Client: What is the target, and where does the binder sit?

Consultant: It is elongation factor 1-beta from Thermoplasmata. The binder, a nanobody, sits against several strands and their neighbouring loops. Every structure and outcome here is a computed estimate, not a measurement.

Client: Here is the target sequence: MNALNAGLWGRDKMGEVSMTIRIMPDDAGMDMEKLKESVVKVLPDYAKLVGTEEKPIAFGLKALLVKIIMPDQSPDELIDKISTVEHVENAEIQDLSLI

And the starting nanobody: EVQLVESGGGLVQAGGSLRLSCAASGFTVGNYPMGWYRQAPGKQRVVVASIFKSGTTYYPDSVKGRFTISRDNAKNTVYLQMNSLKPEDTAVYYCAKLDDVPTLEIHWGQGTQVTVSS

Predicted complex (target, then binder):
């Protein structure tokens, strides 16, 4: 089944949200590309990755920002999964918008 | 209740060395990221050295190889050894503590002036 067929049939949905999650590593020496790979790997099927970026915070630490689209439901399972990733100190929703 | 008291600043000729000290109270320095920032006149405060809970350190390129951060957990003190000082290093130097997630607030000392003359 190709993506074009899915797109034509999938317009009726229960509402979606766009959110940006800020992920803080536990150490400044962390390879941010490897952190990104580890986080993306645990995203549940319902959370569609839109993009990522790095943001300087303080002390030479950088945060990983992950933007996703998911159904309008509790984000708790998503945040819990991200929080289990090695070297993730904290995962926090920075913004959330209905789309 | 978090207090950071810097000392050791002063006037030094280019090429010289200074050692800054930061006596901390109200928390244990080994349990938090600690760092030194500096602020030159008209500039933003920028990090020049950090030491993390693990002991890992960070330095921006402008000072790497010249500045060394260390800590003494028994004395609850953080140090900055500054070697090969340049006039461009002239600034107020601040000791800083980073709070745990999610707040990530920075606690600052009062600052100590370092002036490097040519």
């Amino acid at each position: 089944m190709n993506a074009l067929n899915a797109g034509l049939w999938g317009r009726d949905k229960m509402g979606e949200v766009s959110m940006t999650i800020r992920i803080m590593p536990d150490d400044a020496g962390m390879d941010m590309e490897k952190l990104k790979e580890s986080v993306v790997k645990v995203l549940p099927d319902y959370a569609k990755l839109v993009g990522t970026e790095e943001k300087p915070i303080a002390f030479g630490l950088k945060a990983l920002l992950v933007k996703i689209i998911m159904p309008d439901q509790s984000p708790d399972e998503l945040i819990d999964k991200i929080s289990t990733v090695e070297h993730v100190e904290n995962a926090e929703i920075q913004d959330l918008s209905l789309i | 209740e978090v207090q950071l008291v810097e000392s050791g600043g002063g006037l030094v000729q280019a090429g010289g060395s200074l050692r800054l000290s930061c006596a901390a109270s109200g928390f244990t320095v080994g349990n938090y990221p600690m760092g030194w920032y500096r602020q030159a006149p008209g500039k933003q405060r920028v990090v020049v050295a950090s030491i993390f809970k693990s002991g890992t350190t960070y330095y921006p390129d402008s000072v790497k190889g010249r500045f060394t951060i260390s800590r003494d957990n028994a004395k609850n003190t953080v140090y900055l050894q500054m070697n090969s000082l340049k006039p461009e290093d002239t600034a107020v130097y601040y000791c800083a503590k980073l709070d745990d997630v999610p707040t990530l607030e920075i606690h600052w000392g009062q600052g100590t002036q370092v002036t490097v003359s040519s």

Which residues meet?

Consultant: Numbering runs sequentially along each chain, not by an antibody scheme. Target F59, on a loop, lies among binder Y37, V47, S50, F52, A96, L98 and I106, with Y37 and S50 hydrogen-bonding to its backbone. The binder's CDR2 reaches target D27 and A28 on another loop, while CDR3 meets target strand residues M24, E89 and N90.

Client: Binder G35, in CDR1, only grazes target F59. Evaluate G35→L against the starting design, our first reference.

Consultant: It probably underperforms the reference by a wide margin. No reliable bound arrangement emerges, perhaps because leucine takes up room that target F59 needs. G35 stays.

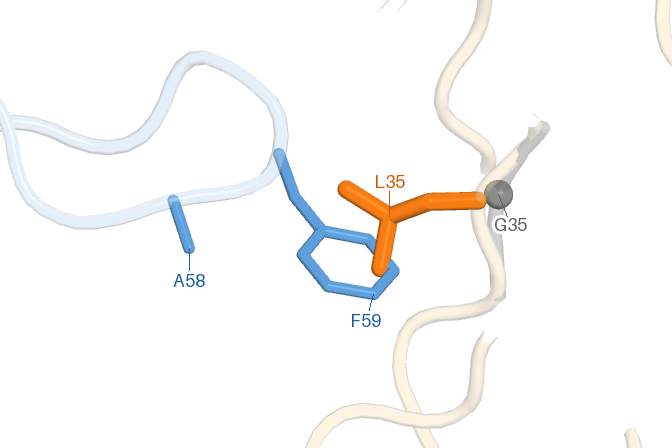
G35→L beside target A58 and F59, with the old residue gray, the new one orange and the target's residues blue. Each close-up shows one of several predicted models, with close polar atoms joined by dashes; the text goes by what most predictions agree on, which may be fewer bonds.

Client: In CDR3, L98 rests against target F59, and V101 against target M24, E89 and N90. Is L98→G + V101→P a poorer binder?

Consultant: No, it is predicted to be about equivalent, so the reference stands. Glycine nearly loses target F59, and proline keeps target M24 and E89. Binder P33, P102 and L104 pick up target F59, E92 and I57 respectively, so gains may offset losses.

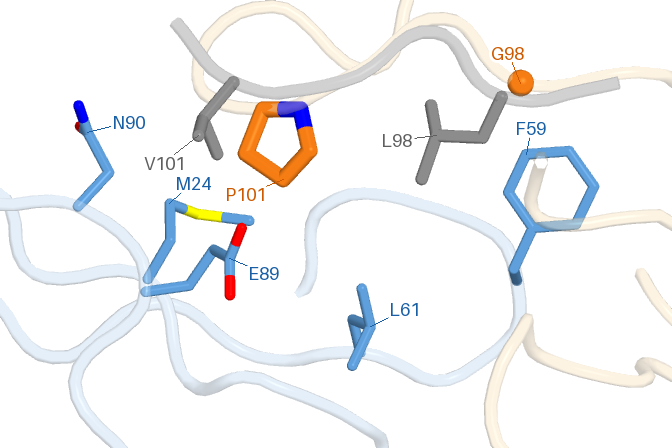
L98→G + V101→P with target M24, F59, E89 and N90.

Client: L104, also in CDR3, contacts target M24. Does L104→Y make a better binder?

Consultant: No, its predicted binding is much the same. Tyrosine keeps target M24 and adds R22 and N90, but the wider contact brings no evident benefit. L104 stays.

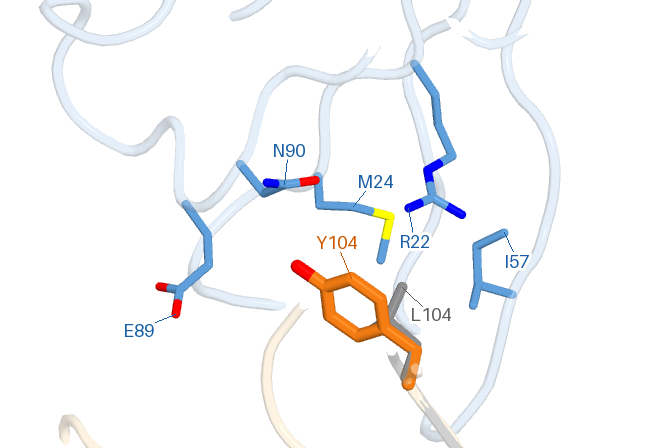
L104→Y with target R22, M24 and N90.

Client: K53 in CDR2 forms a salt bridge with target E89, and K97 in CDR3 brushes target F59. Would K53→R + K97→L bind any differently?

Consultant: Yes, more strongly in the prediction, and this becomes the reference. Arginine keeps the bridge, and L97 remains marginal to target F59. Binder P102 gains target N90, while L104 moves from target M24 to I57. Arginine's broad charged group may suit the carboxylate, or leucine may reposition CDR3; this trial cannot separate them.

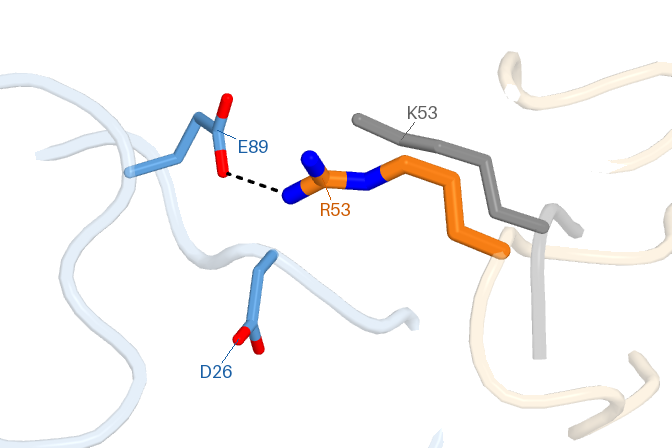
K53→R near target D26 and E89.

Client: P33 in CDR1 skims target F59, and T56 in CDR2 touches and hydrogen-bonds to target D27. P102 in CDR3 contacts target N90 and makes a backbone hydrogen bond to target R22. Is the binder improved by P33→I + T56→S + P102→D?

Consultant: It appears so: predicted binding strengthens, and all three carry forward. Isoleucine packs against target F59, and serine keeps the bond to target D27. Aspartate retains the backbone bond and hydrogen-bonds to target N90, though it lies against the like-charged target E92. Binder V101 also gains a backbone bond to target R22, while S54 loses its bond to target D27. Added nonpolar packing and CDR3 hydrogen bonds may both help, but no single change earns the credit.

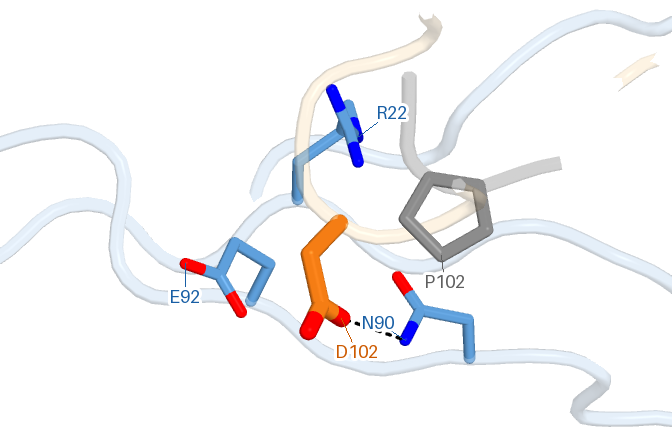
P102→D with target R22, N90 and E92.

Client: In CDR2, S56 bonds to target D27 and Y58 covers target A28, F59 and G60. I106 in CDR3 also touches F59. What consequence does S56→T + Y58→N + I106→N have?

Consultant: Predicted binding becomes much weaker, so the reference holds. The complex cannot be modelled with confidence. Earlier designs accommodate threonine at 56, so the likelier cause is replacing two large side chains around target F59 with small polar ones.

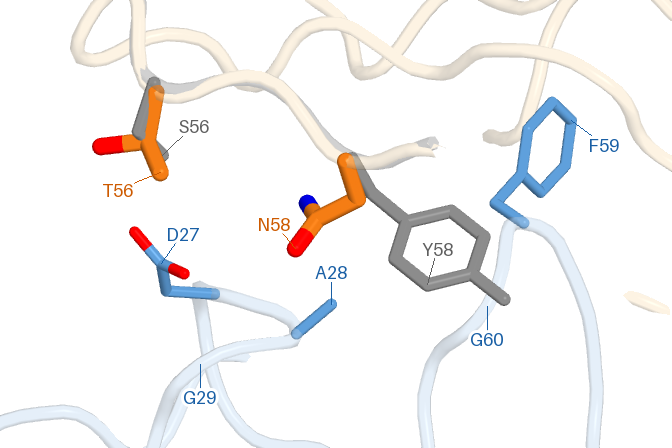
S56→T + Y58→N with target D27, A28, F59 and G60.

Client: Binder V101 lies against target M24 and N90, its backbone bonded to target R22. Evaluate V101→P alone.

Consultant: It is predicted to outperform the reference, and replaces it. The contacts are unchanged, so they do not explain the gain. Proline restricts the backbone and may hold CDR3 in a shape that fits the strands.

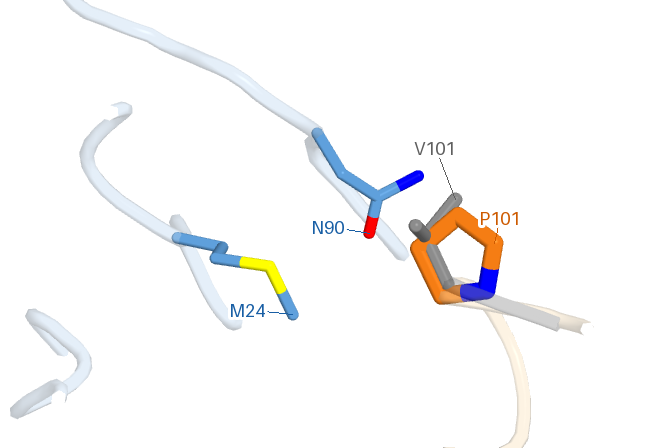
V101→P beside target M24 and N90.

Client: Binder G35 sits at the edge of target F59, and R53 packs and pairs with target E89. Is G35→I + R53→N a poorer binder?

Consultant: Yes, far poorer by prediction, and neither change is kept. There is no dependable pose to inspect. Isoleucine may crowd target F59, and neutral asparagine cannot form the salt bridge; either could hurt.

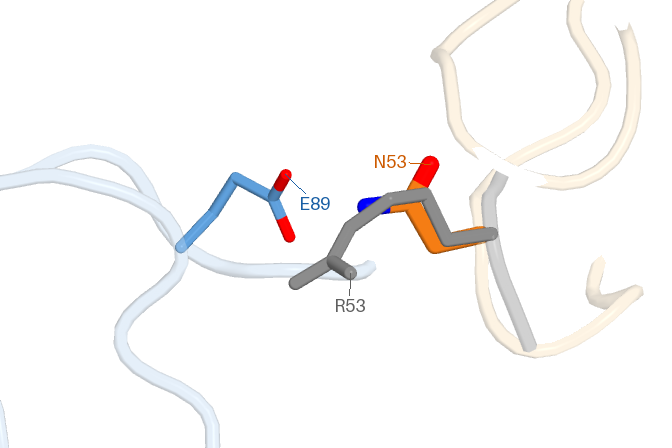
R53→N beside target E89.

Client: F52 in CDR2 contacts target D26, D27, A28 and L61, while binder G35 hardly meets target F59. Does G35→L + F52→Y make a better binder?

Consultant: No, a much worse one is predicted, with no trustworthy placement on the target. The reference stays. G35→L alone is already damaging in the starting design, so this says little about tyrosine at 52.

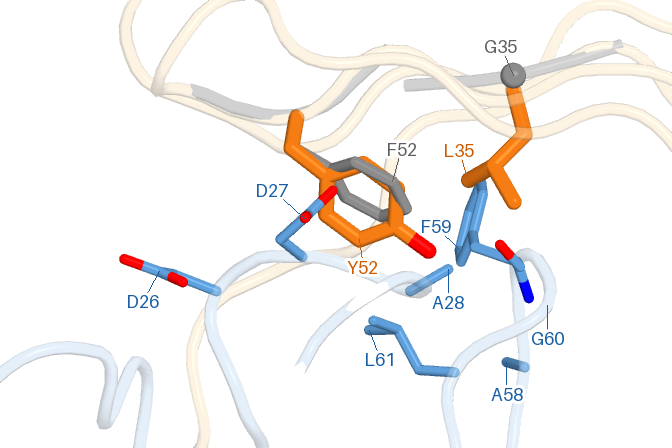
G35→L + F52→Y with target D26, D27, A28, F59 and L61.

Client: Binder Y58 lies over target A28 and G60. Would Y58→R bind any differently?

Consultant: Yes, far more weakly in the model, so Y58 stays. Arginine instead bonds to the backbone of target D27 and touches target M30, while binder F52 loses target A28. A flat ring probably covers these small loop residues better than a flexible charged chain does.

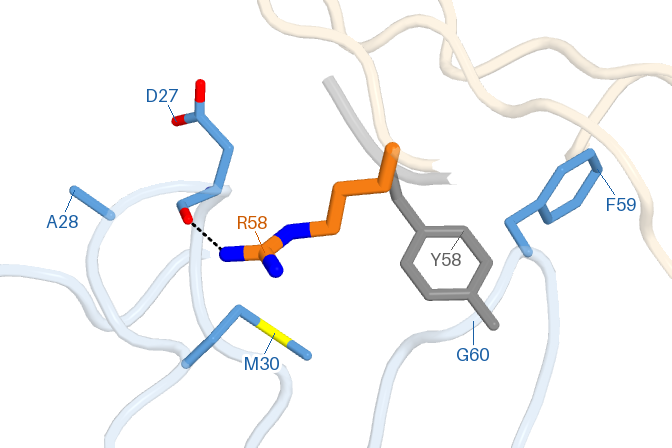
Y58→R with target D27, A28, M30 and G60.

Client: Is the binder improved by G35→V, at the glycine that just reaches target F59?

Consultant: It appears not; predicted binding worsens sharply, and no convincing complex forms. Even valine seems too bulky here, although the backbone may also need glycine's flexibility. The change is dropped.

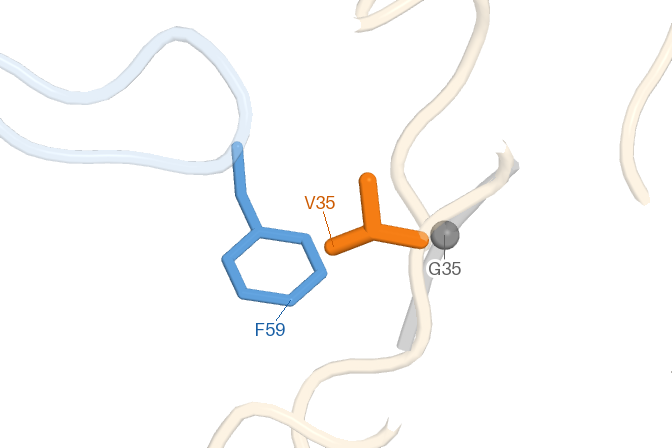
G35→V beside target F59.

Client: Its CDR1 neighbour M34 also has only glancing contact with target F59. What does M34→L do to binding?

Consultant: Essentially nothing, by prediction, and M34 stays. Leucine is just as peripheral, which may be why this nonpolar swap is tolerated.

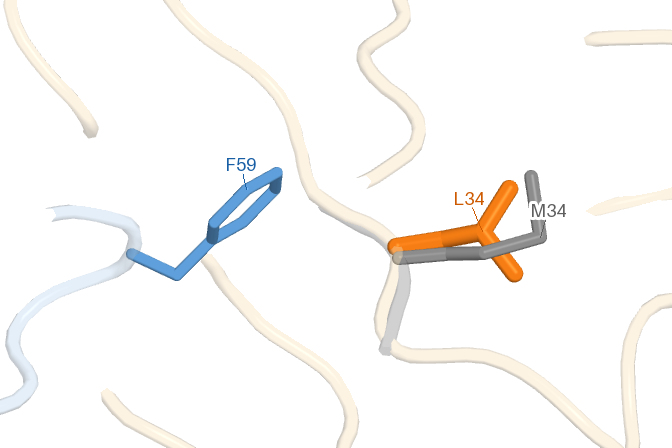
M34→L near target F59.

Client: G30 in CDR1 has no lasting target contact, and binder R53 forms its salt bridge with target E89. Evaluate G30→S + R53→K.

Consultant: It probably matches the reference, which is retained. Serine makes no steady contact either, and lysine preserves the packing and bridge to target E89. Either positive side chain seems to serve.

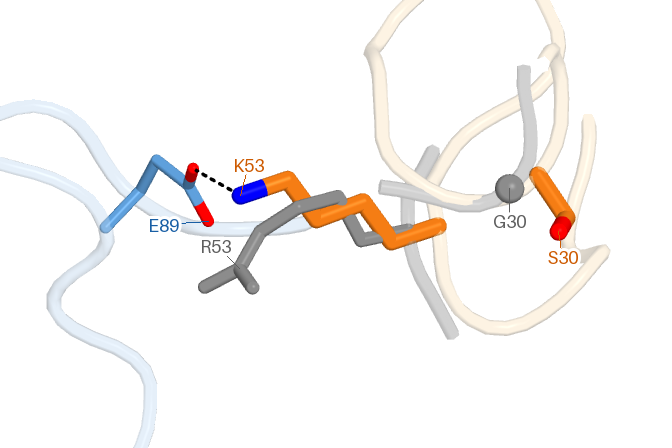
G30→S + R53→K, shown with target E89.

Client: Binder P101 touches target M24 and N90, while D102 bonds to N90 and contacts target E92. Both make backbone bonds to target R22. Is P101→I + D102→V a poorer binder?

Consultant: Yes, it is expected to be much poorer, and is not kept. Isoleucine meets target L61 and E89 instead, valine merely touches target N90, and those hydrogen bonds vanish. Binder R53 loses its salt bridge too, suggesting that the binder shifts once CDR3 loses its hold.

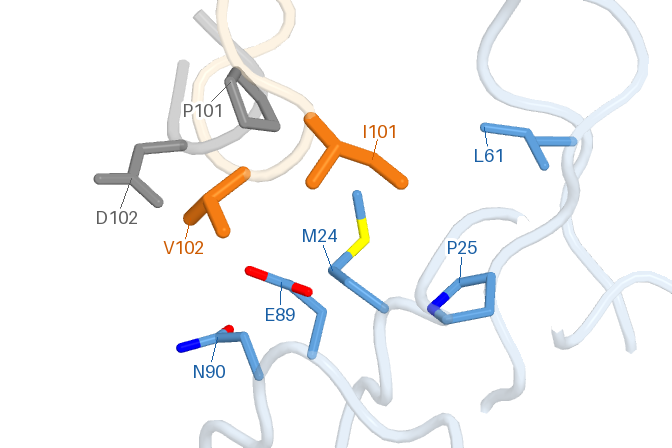
P101→I + D102→V with target M24, L61, E89 and N90.

Client: Does P101→T make a better binder, replacing only the proline that meets target R22, M24 and N90?

Consultant: No, a far worse one in the prediction, so P101 stays. Threonine scarcely reaches target R22. Binder D102 loses its backbone bond to R22, L98 loses target M24, and D100 comes near the like-charged target E89. Proline plausibly organizes the surrounding loop.

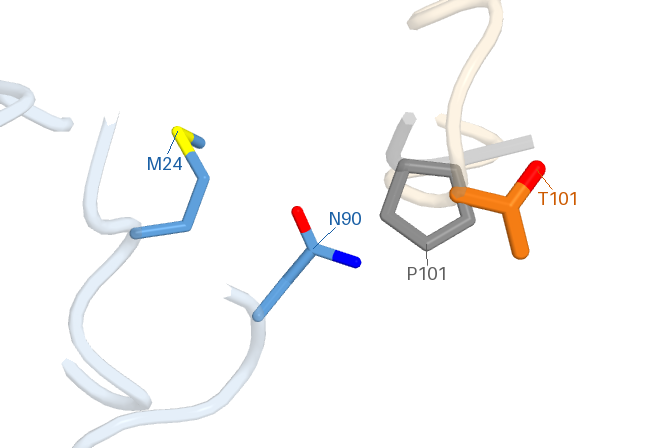
P101→T beside target M24 and N90.

Client: Binder S56 hydrogen-bonds to target D27, and L98 contacts target M24 and F59. Would S56→T + L98→G bind any differently?

Consultant: Yes, much more weakly as modelled, and the reference holds. Threonine keeps its bond, but glycine loses target M24 and most contact with F59. Binder P101 loses target N90, and D102 its bond to target R22. Removing leucine is the likelier cause, though it is not isolated. L98→G is tolerated alongside V101→P in the starting design, so proline may mask the cost there, or the cost may depend on the other changes.

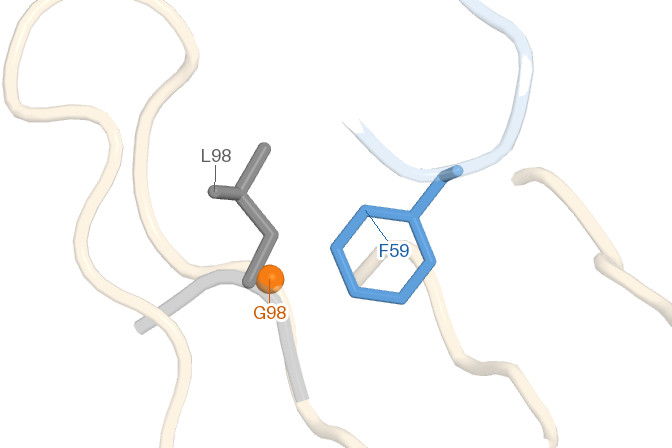
L98→G beside target F59.

Client: Which design is best overall?

Consultant: The one carrying P33→I + K53→R + T56→S + K97→L + V101→P + P102→D. It is predicted to bind far better than the start, with a confidently modelled interface. Its sequence is: EVQLVESGGGLVQAGGSLRLSCAASGFTVGNYIMGWYRQAPGKQRVVVASIFRSGSTYYPDSVKGRFTISRDNAKNTVYLQMNSLKPEDTAVYYCALLDDPDTLEIHWGQGTQVTVSS

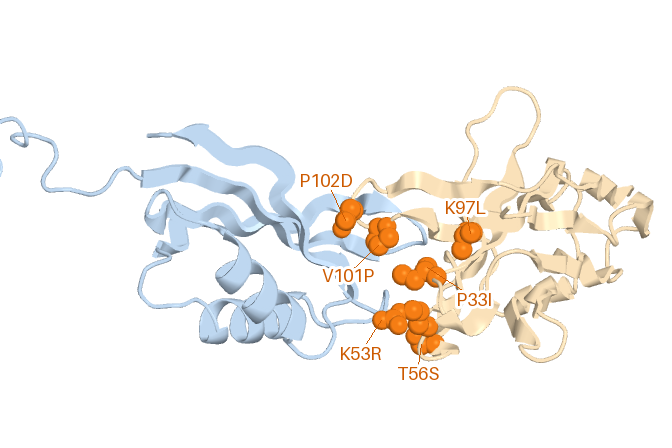
The final complex, with the target pale blue, the binder pale orange and side chains that differ from the start as orange spheres.

Client: What does this target want from a binder?

Consultant: The predictions favor a largely nonpolar pocket for target F59, lined by binder I33, Y37, V47, A96, L98 and I106, with Y37 and S50 bonding to the target backbone and glycine at 35. In CDR2, they favor aromatic F52 and Y58 against the target loops, a hydroxyl at 56 for target D27, and a positive charge at 53 for target E89. In CDR3, they favor proline at 101 against target M24 and N90, with D102 bonding to N90 and both making backbone bonds to target R22.

They argue against bulk at binder position 35, arginine at 58 and threonine at 101. Less certainly, because the evidence comes from combined changes, they also discourage stripping the nonpolar side chains from 98 or 106, or removing the hydrogen-bonding side chain at 102.